# Shaping an antibody Fv against a Campylobacter metal-transporting ATPase

The binder covers a helix and the neighbouring strands of its target, a sequence from the cadmium, zinc and cobalt-transporting ATPase of Campylobacter. All structures and binding effects here are computed, and none was measured.

Target: MCKKFTLKNLECANCASKMEEQISKINGVQSVSINFITTKMKLNYDENMEDEILNRCQSIISKIEPNTIMEIL

Starting Fv: VH: QVQLQETGGGLVQPGGSMKISCVTSGFTDNIDWPSWVRQSPGKGLEWVAEIQSKPYGYTTYYAPSVKGRFTVSRDDSQNMVYLQMNNLRAEDTGIYYCAQVNVILRSMRYWGQGTTVTVSS VL: DIVLTQTPLTLPVSPGQRATISCRASQSVLKGSTTYLNWYQQKPGQPPKLLVHANNRRFSGVPARFSGSGSGTDFTLTIHPVEPEDFATYYCQQTVKNPYTFGGGTKLEIK

Predicted complex (target, then binder):
Amino acid sequence: MCKKFTLKNLECANCASKMEEQISKINGVQSVSINFITTKMKLNYDENMEDEILNRCQSIISKIEPNTIMEIL
Amino acid sequence: QVQLQETGGGLVQPGGSMKISCVTSGFTDNIDWPSWVRQSPGKGLEWVAEIQSKPYGYTTYYAPSVKGRFTVSRDDSQNMVYLQMNNLRAEDTGIYYCAQVNVILRSMRYWGQGTTVTVSS
Amino acid sequence: DIVLTQTPLTLPVSPGQRATISCRASQSVLKGSTTYLNWYQQKPGQPPKLLVHANNRRFSGVPARFSGSGSGTDFTLTIHPVEPEDFATYYCQQTVKNPYTFGGGTKLEIK
Repeated sequence: MCKKFTLKNLECANCASKMEEQISKINGVQSVSINFITTKMKLNYDENMEDEILNRCQSIISKIEPNTIMEIL
Repeated sequence: QVQLQETGGGLVQPGGSMKISCVTSGFTDNIDWPSWVRQSPGKGLEWVAEIQSKPYGYTTYYAPSVKGRFTVSRDDSQNMVYLQMNNLRAEDTGIYYCAQVNVILRSMRYWGQGTTVTVSS
Repeated sequence: DIVLTQTPLTLPVSPGQRATISCRASQSVLKGSTTYLNWYQQKPGQPPKLLVHANNRRFSGVPARFSGSGSGTDFTLTIHPVEPEDFATYYCQQTVKNPYTFGGGTKLEIK
């Protein structure tokens, strides 16, 4: 499964790099790419684990940058 | 484990007020939020109100049937969500559920057991 | 408001058969690339339980015999094969816009 997201209020490039690194380690995530300039995230993942993976993604993002909101495109 | 439990239901007269509560556990405090859904034999399931989590600005939404009469609020320090119901009507009678709304897919993944509100003379 | 019309109101089936439940929306439930149509199961005395969200995505722990499908404004929940524990009431729900709304329900009954 491949889905794209907007990361609203993403304001820190180092935070984006930390988010990308931590999200890449989630069980069932095949690849992740966060573009700080466009504020887009591309996520490839196991669709059978979708609910857990997307929850973990938003949790990681919120821990690193509390005002950043993950919105599905 | 995500768990939700509603309390505070009971019998109330038309025009009266009642406050019901939902205690939550296992939520990620900064992501998903509870929503109130009611059920009656005549109307089935009806979404009532929600208050979004802190990252989403604590924004509130109400069904047209309750707007202006009901107020939703939350206390994150106690993992509580409240529904203040004023000017109650017979048609507000039902089982009130608290359910966890997934912020990404907007599905109600986990539900409490419900609390019954009866509006009758 | 988006009205969801479920048919049939009552669906008699035998265990082992296929059950097909329809949900028709008065407006599109698509936003971006996501279809905000969910399906719930409810047994007497219990809260609803999520089966399917985003049209065709089974929730965690839901058996593969449950599948959602559809597009535009016409959606179906299919149960195949029907098991004895599947006799319950099924509701569709849209969450594309507030107020979120539910269908009127379809009662799956033993034939």

Binder residues are marked VH or VL and numbered sequentially along each chain. Each mutant is compared with the parent, the best design so far.

## 1. VH p.Pro55Val

Q: Consider VH p.Pro55Val. Is it predicted to raise, lower or preserve binding?

A: Preserve it, roughly, so the parent stays. The CDR-H2 proline only grazes target Pro66 and Ile69, while valine rests against Ile69. One small nonpolar side chain seems as serviceable as the other.

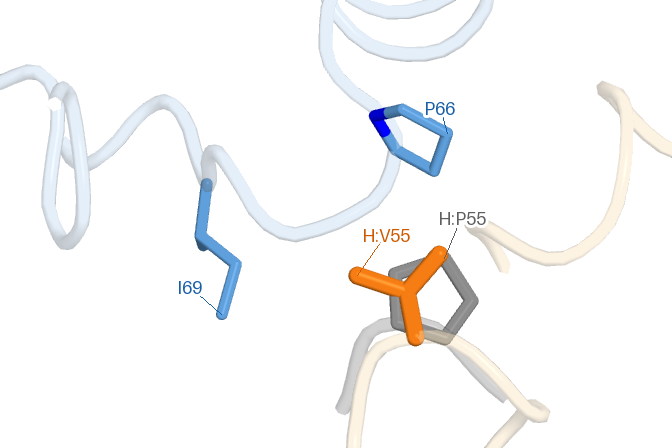
VH p.Pro55Val beside target Pro66 and Ile69, with the old side chain gray, the new one orange and target residues blue. Dashes in these pictures mark polar contacts in a single prediction; only those that persist from model to model count as bonds in the text.

## 2. VH p.Leu105Gly

Q: Does the VH p.Leu105Gly mutant hold the target more tightly in the model?

A: Seemingly not; its predicted grip loosens, and it is dropped. The CDR-H3 leucine just brushes target Glu50, and the mutant cannot be placed reliably. Glycine may leave a gap or make the loop too flexible.

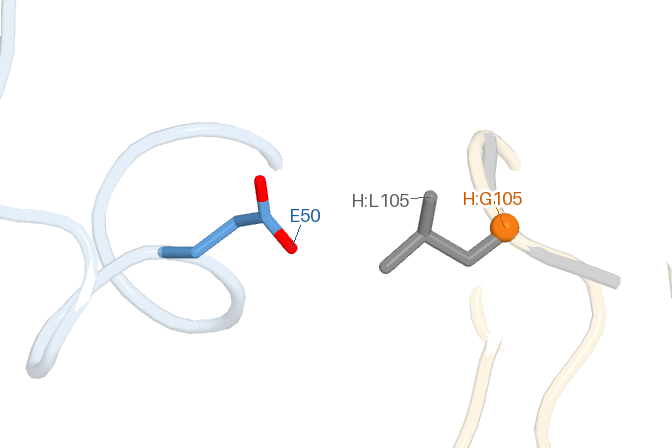
VH p.Leu105Gly near target Glu50.

## 3. VH p.Asn102Ile

Q: What happens to predicted affinity when VH p.Asn102Ile is introduced?

A: It falls, and the parent stays. The CDR-H3 asparagine hydrogen-bonds to target Asn55, which an isoleucine side chain cannot do. That may explain the loss, although the mutant's pose is uncertain.

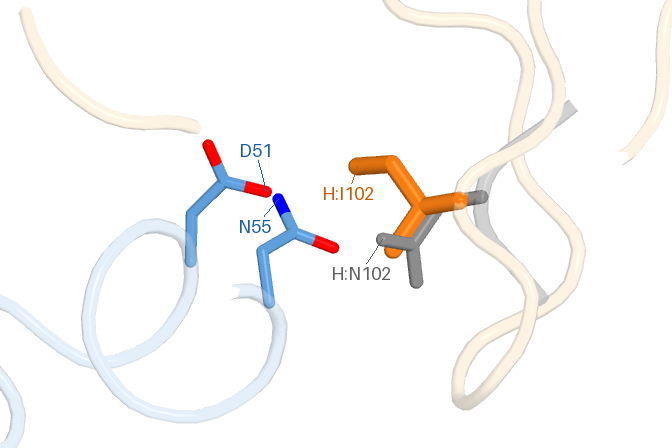
VH p.Asn102Ile near target Asp51 and Asn55.

## 4. VL p.Arg57Trp

Q: In brief, what is the expected effect of VL p.Arg57Trp on binding?

A: It is expected to diminish binding and is discarded. The CDR-L2 arginine lies against target Met1 and forms a salt bridge with Glu50. No dependable pose emerges with tryptophan, whose rigid, uncharged rings may fit poorly here.

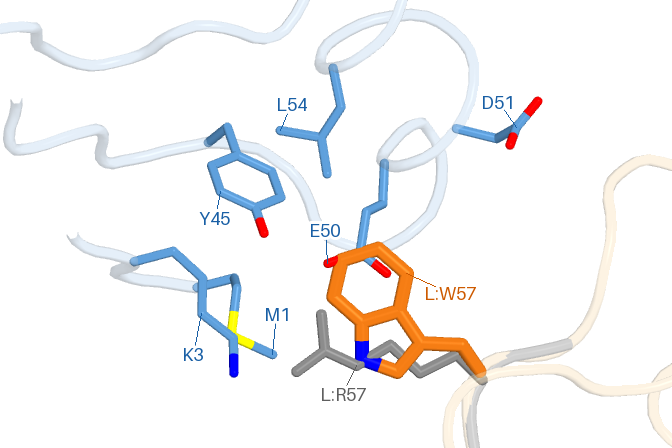
VL p.Arg57Trp laid onto the parent's pose, near target Met1, Lys3 and Glu50.

## 5. VH p.Ile31Val

Q: How does VH p.Ile31Val affect the computed favourability of binding?

A: It goes up greatly, and this mutant becomes the parent. In CDR-H1, valine keeps isoleucine's contacts with target Gln58 and Ser59 and adds Asn55. VH Asp29 gains a salt bridge to target Arg56 and touches Ser59, while VH Asp32 gains a hydrogen bond to target Asn55. The shorter side chain probably lets the loop settle against the helix.

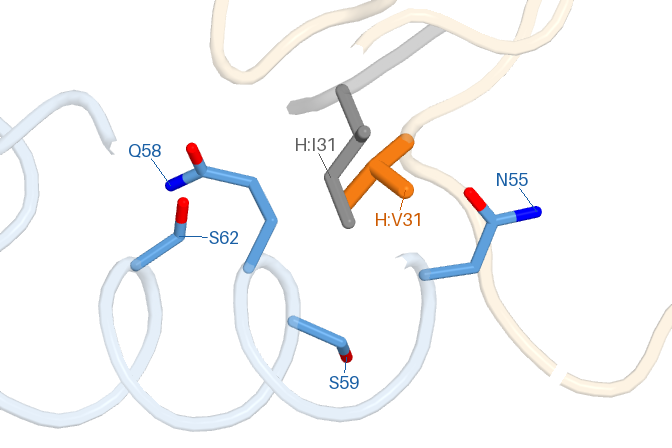
VH p.Ile31Val beside target Asn55, Gln58, Ser59 and Ser62.

## 6. VH p.Tyr56Met

Q: Consider VH p.Tyr56Met. Is it predicted to raise, lower or preserve binding?

A: Lower it sharply, so the parent stays. The CDR-H2 tyrosine hydrogen-bonds to target Gln58 and lies against both Gln58 and Ile69. The methionine mutant's placement is doubtful; a flexible chain may be a poor substitute for a flat ring.

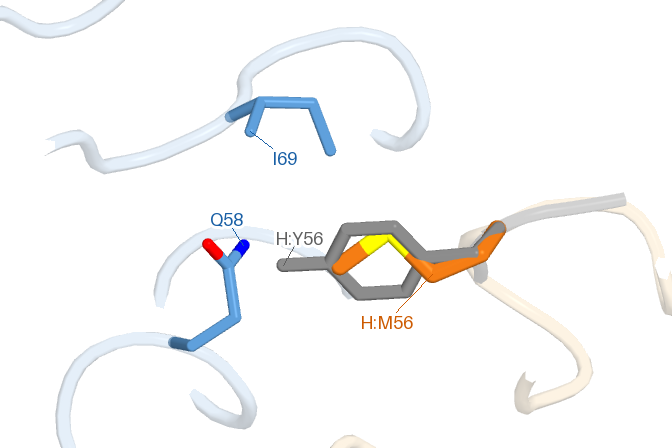
VH p.Tyr56Met laid onto the parent's pose, near target Gln58 and Ile69.

## 7. VH p.Arg109Lys

Q: Does the VH p.Arg109Lys mutant hold the target more tightly in the model?

A: Seemingly not; its predicted grip loosens greatly, and it is dropped. Both CDR-H3 side chains touch target Asp51 and form a salt bridge with it. VH Val31 loses target Asn55 and VH Tyr56 stops packing against target Gln58, but VH Asn102, VL Ser33 and VL Thr34 gain contacts. These shifts do not explain so large a loss.

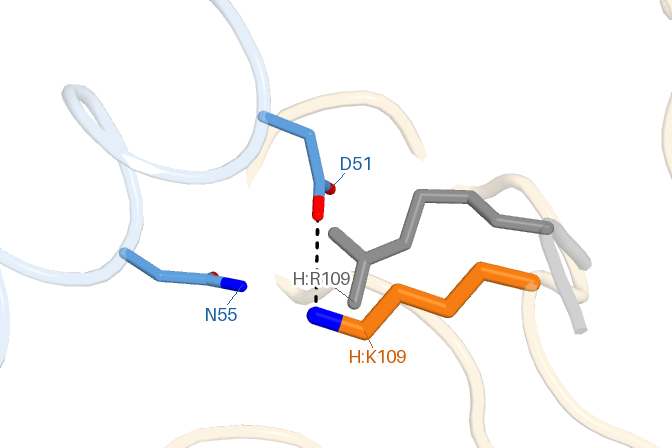
VH p.Arg109Lys near target Asp51 and Asn55.

## 8. VH p.Asn102His

Q: What happens to predicted affinity when VH p.Asn102His is introduced?

A: It rises greatly, giving a new parent. In place of asparagine's hydrogen bond to target Asn55, histidine bonds to the backbone of Asp51 and nestles against Asp51, Leu54 and Asn55. Elsewhere, VH Val103, VL Ser33 and VL Thr34 gain contacts, while VH Val31 and VH Arg109 lose some packing. The ring likely succeeds by adding surface while remaining polar, unlike isoleucine.

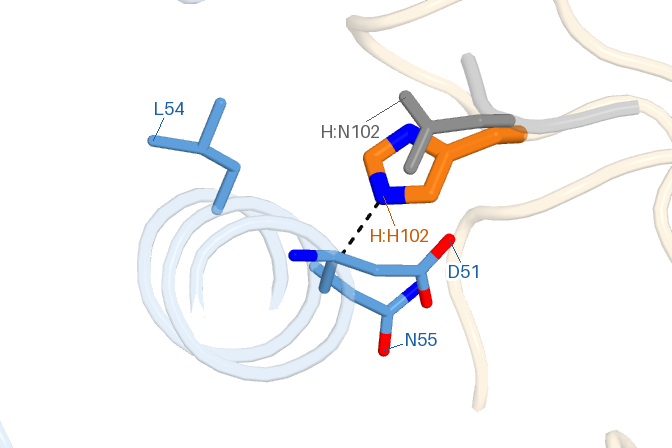
VH p.Asn102His beside target Asp51, Leu54 and Asn55.

## 9. VH p.Asp32Asn

Q: In brief, what is the expected effect of VH p.Asp32Asn on binding?

A: It is expected to diminish binding, so the parent stays. Both side chains hydrogen-bond to target Asn55, leaving the loss unexplained by contacts. A charged carboxylate may simply be the better acceptor.

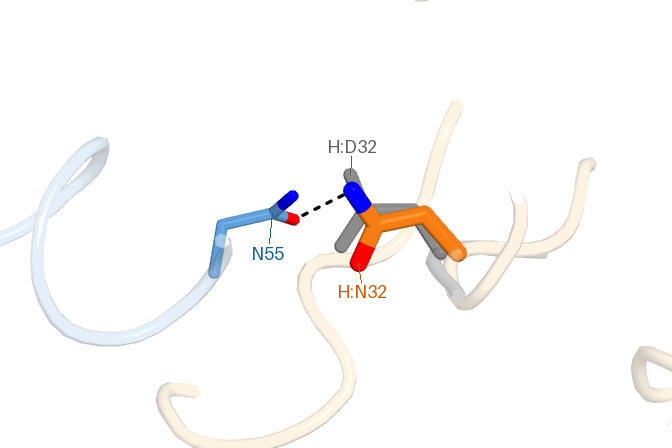
VH p.Asp32Asn beside target Asn55.

## 10. VH p.Tyr56Phe

Q: How does VH p.Tyr56Phe affect the computed favourability of binding?

A: It is essentially unaffected, and tyrosine stays. Phenylalanine gives up the hydrogen bond to target Gln58 but still leans on Ile69. Set beside the methionine result, this suggests that the ring matters more than the hydroxyl.

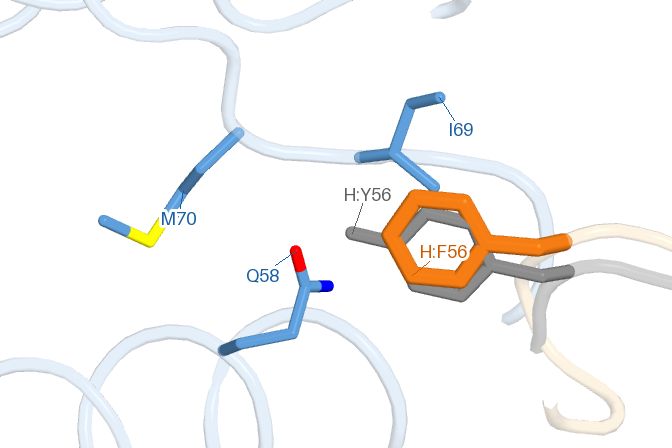
VH p.Tyr56Phe near target Gln58, Ile69 and Met70.

## 11. VH p.Ser107Lys

Q: Consider VH p.Ser107Lys. Is it predicted to raise, lower or preserve binding?

A: Raise it, and the mutation is carried forward. The CDR-H3 serine has no lasting target contact, whereas the long, positive lysine reaches target Asp51. That new salt bridge probably drives the gain. Around it, VH His102 adds a hydrogen bond to target Asn55 but leaves Leu54, CDR-H1 gains packing, and VH Val103 and VL Thr34 lose their recent contacts.

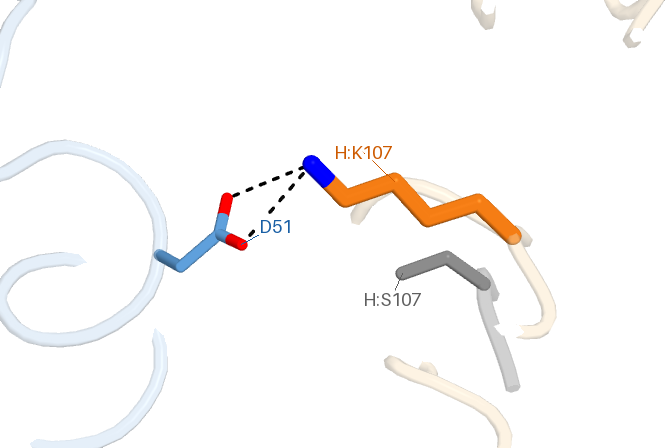
VH p.Ser107Lys beside target Asp51.

## 12. VL p.Gly32Gln

Q: Does the VL p.Gly32Gln mutant hold the target more tightly in the model?

A: Seemingly not; its predicted grip stays similar, and glycine remains. In CDR-L1, glutamine turns a glancing touch on target Leu73 into fuller contact. Extra packing at the very end of the target chain apparently adds little.

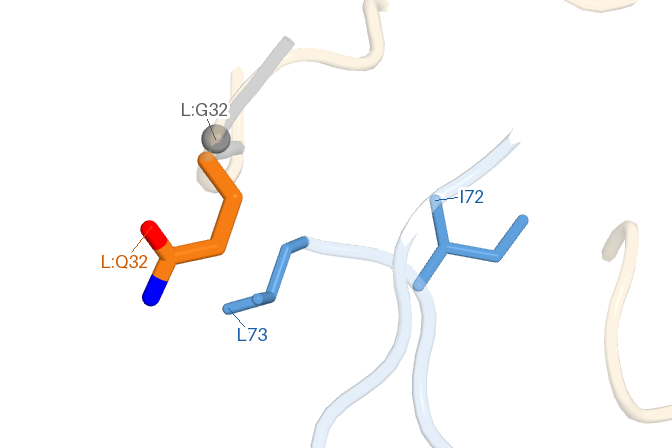
VL p.Gly32Gln near target Ile72 and Leu73.

## 13. VL p.Tyr100Arg

Q: What happens to predicted affinity when VL p.Tyr100Arg is introduced?

A: It holds about steady, and the parent stays. Neither side chain at this CDR-L3 position keeps contact with the target, so the added charge presumably finds no partner there.

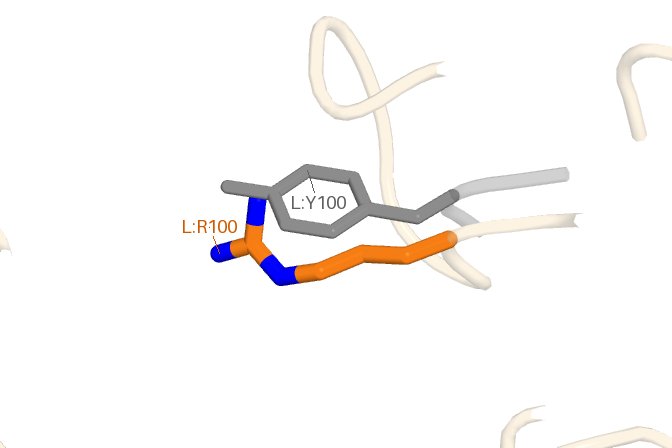
VL p.Tyr100Arg, with no target residue close enough to draw.

## 14. VL p.Arg57Lys

Q: In brief, what is the expected effect of VL p.Arg57Lys on binding?

A: It is expected to have little effect, and arginine stays. Lysine loses the salt bridge to target Glu50 and, like arginine, sits near the positive target Lys3. The bridge therefore seems dispensable, and tryptophan's trouble may have been its bulk or lack of charge.

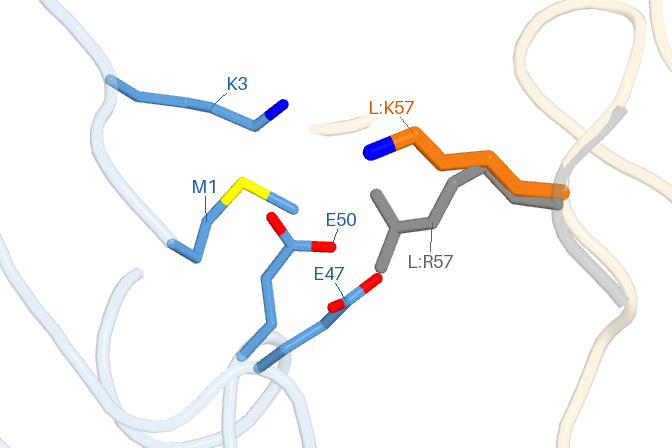
VL p.Arg57Lys near target Met1, Lys3, Glu47 and Glu50.

## 15. VH p.Leu105Trp

Q: How does VH p.Leu105Trp affect the computed favourability of binding?

A: It goes down, and the mutant is discarded. Leucine now sits against target Glu50 and Leu54. Tryptophan keeps both, adds Lys3 and Ile72, and hydrogen-bonds to Glu50, but VH His102 stops packing against target Asn55. The large ring may unsettle the loop; since glycine also fares worse, a medium size seems to suit this spot.

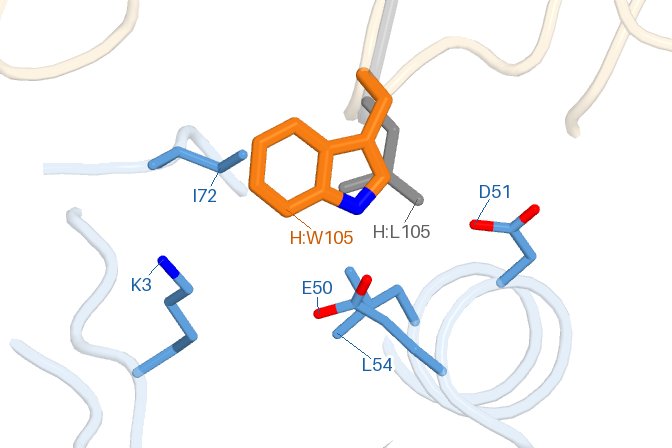
VH p.Leu105Trp among target Lys3, Glu50, Asp51, Leu54 and Ile72.

## 16. VL p.Phe59Leu

Q: Consider VL p.Phe59Leu. Is it predicted to raise, lower or preserve binding?

A: Preserve it, roughly, so the parent stays. The CDR-L2 phenylalanine only skims target Asp51, and leucine makes no consistent contact. VH Arg109 also loses its packing against that aspartate, apparently at little cost.

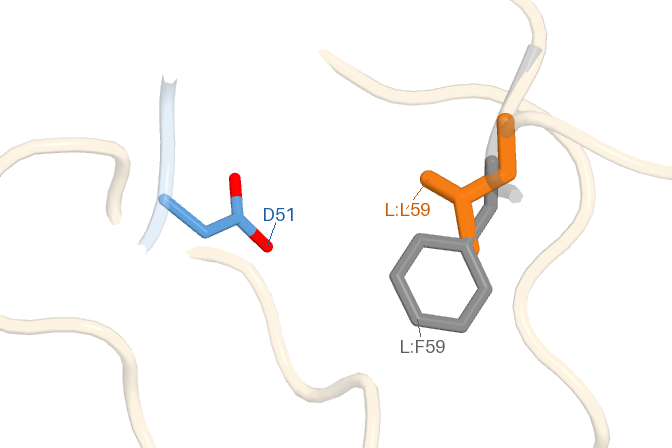
VL p.Phe59Leu near target Asp51.

## What this target wants from a binder

The best design is mutant 11, which carries VH p.Ile31Val, p.Asn102His and p.Ser107Lys. It is predicted to bind far better than the starting Fv, with a confidently modelled interface.

Final Fv: VH: QVQLQETGGGLVQPGGSMKISCVTSGFTDNVDWPSWVRQSPGKGLEWVAEIQSKPYGYTTYYAPSVKGRFTVSRDDSQNMVYLQMNNLRAEDTGIYYCAQVHVILRKMRYWGQGTTVTVSS VL: DIVLTQTPLTLPVSPGQRATISCRASQSVLKGSTTYLNWYQQKPGQPPKLLVHANNRRFSGVPARFSGSGSGTDFTLTIHPVEPEDFATYYCQQTVKNPYTFGGGTKLEIK

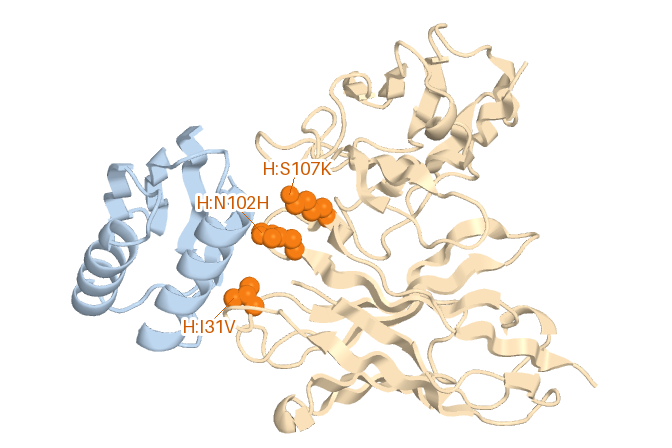
The final complex, with the target pale blue, the binder pale orange and side chains that differ from the start as orange spheres.

The predictions favor a VH that closely follows the target helix. Target Asp51 is best met by both VH Lys107 and VH Arg109, and target Asn55 by the polar ring of VH His102 and the carboxylate of VH Asp32. A compact valine at VH 31 seems to let VH Asp29 reach target Arg56.

They also favor an aromatic ring at VH 56 against target Ile69, and a medium hydrophobic side chain at VH 105 beside target Glu50 and Leu54. VH Ile104, against target Leu54, Met70 and Ile72, and VL Ser33, bonded to the backbone of target Leu73, complete the interface but are untested. Either arginine or lysine serves at VL 57, and the mutations tried at VH 55 and VL 32, 59 and 100 matter little.

The predictions argue against tryptophan at VL 57 or VH 105, glycine at VH 105, isoleucine at VH 102 and methionine at VH 56. They also disfavor two conservative swaps, asparagine at VH 32 and lysine at VH 109, even though both keep their local contacts.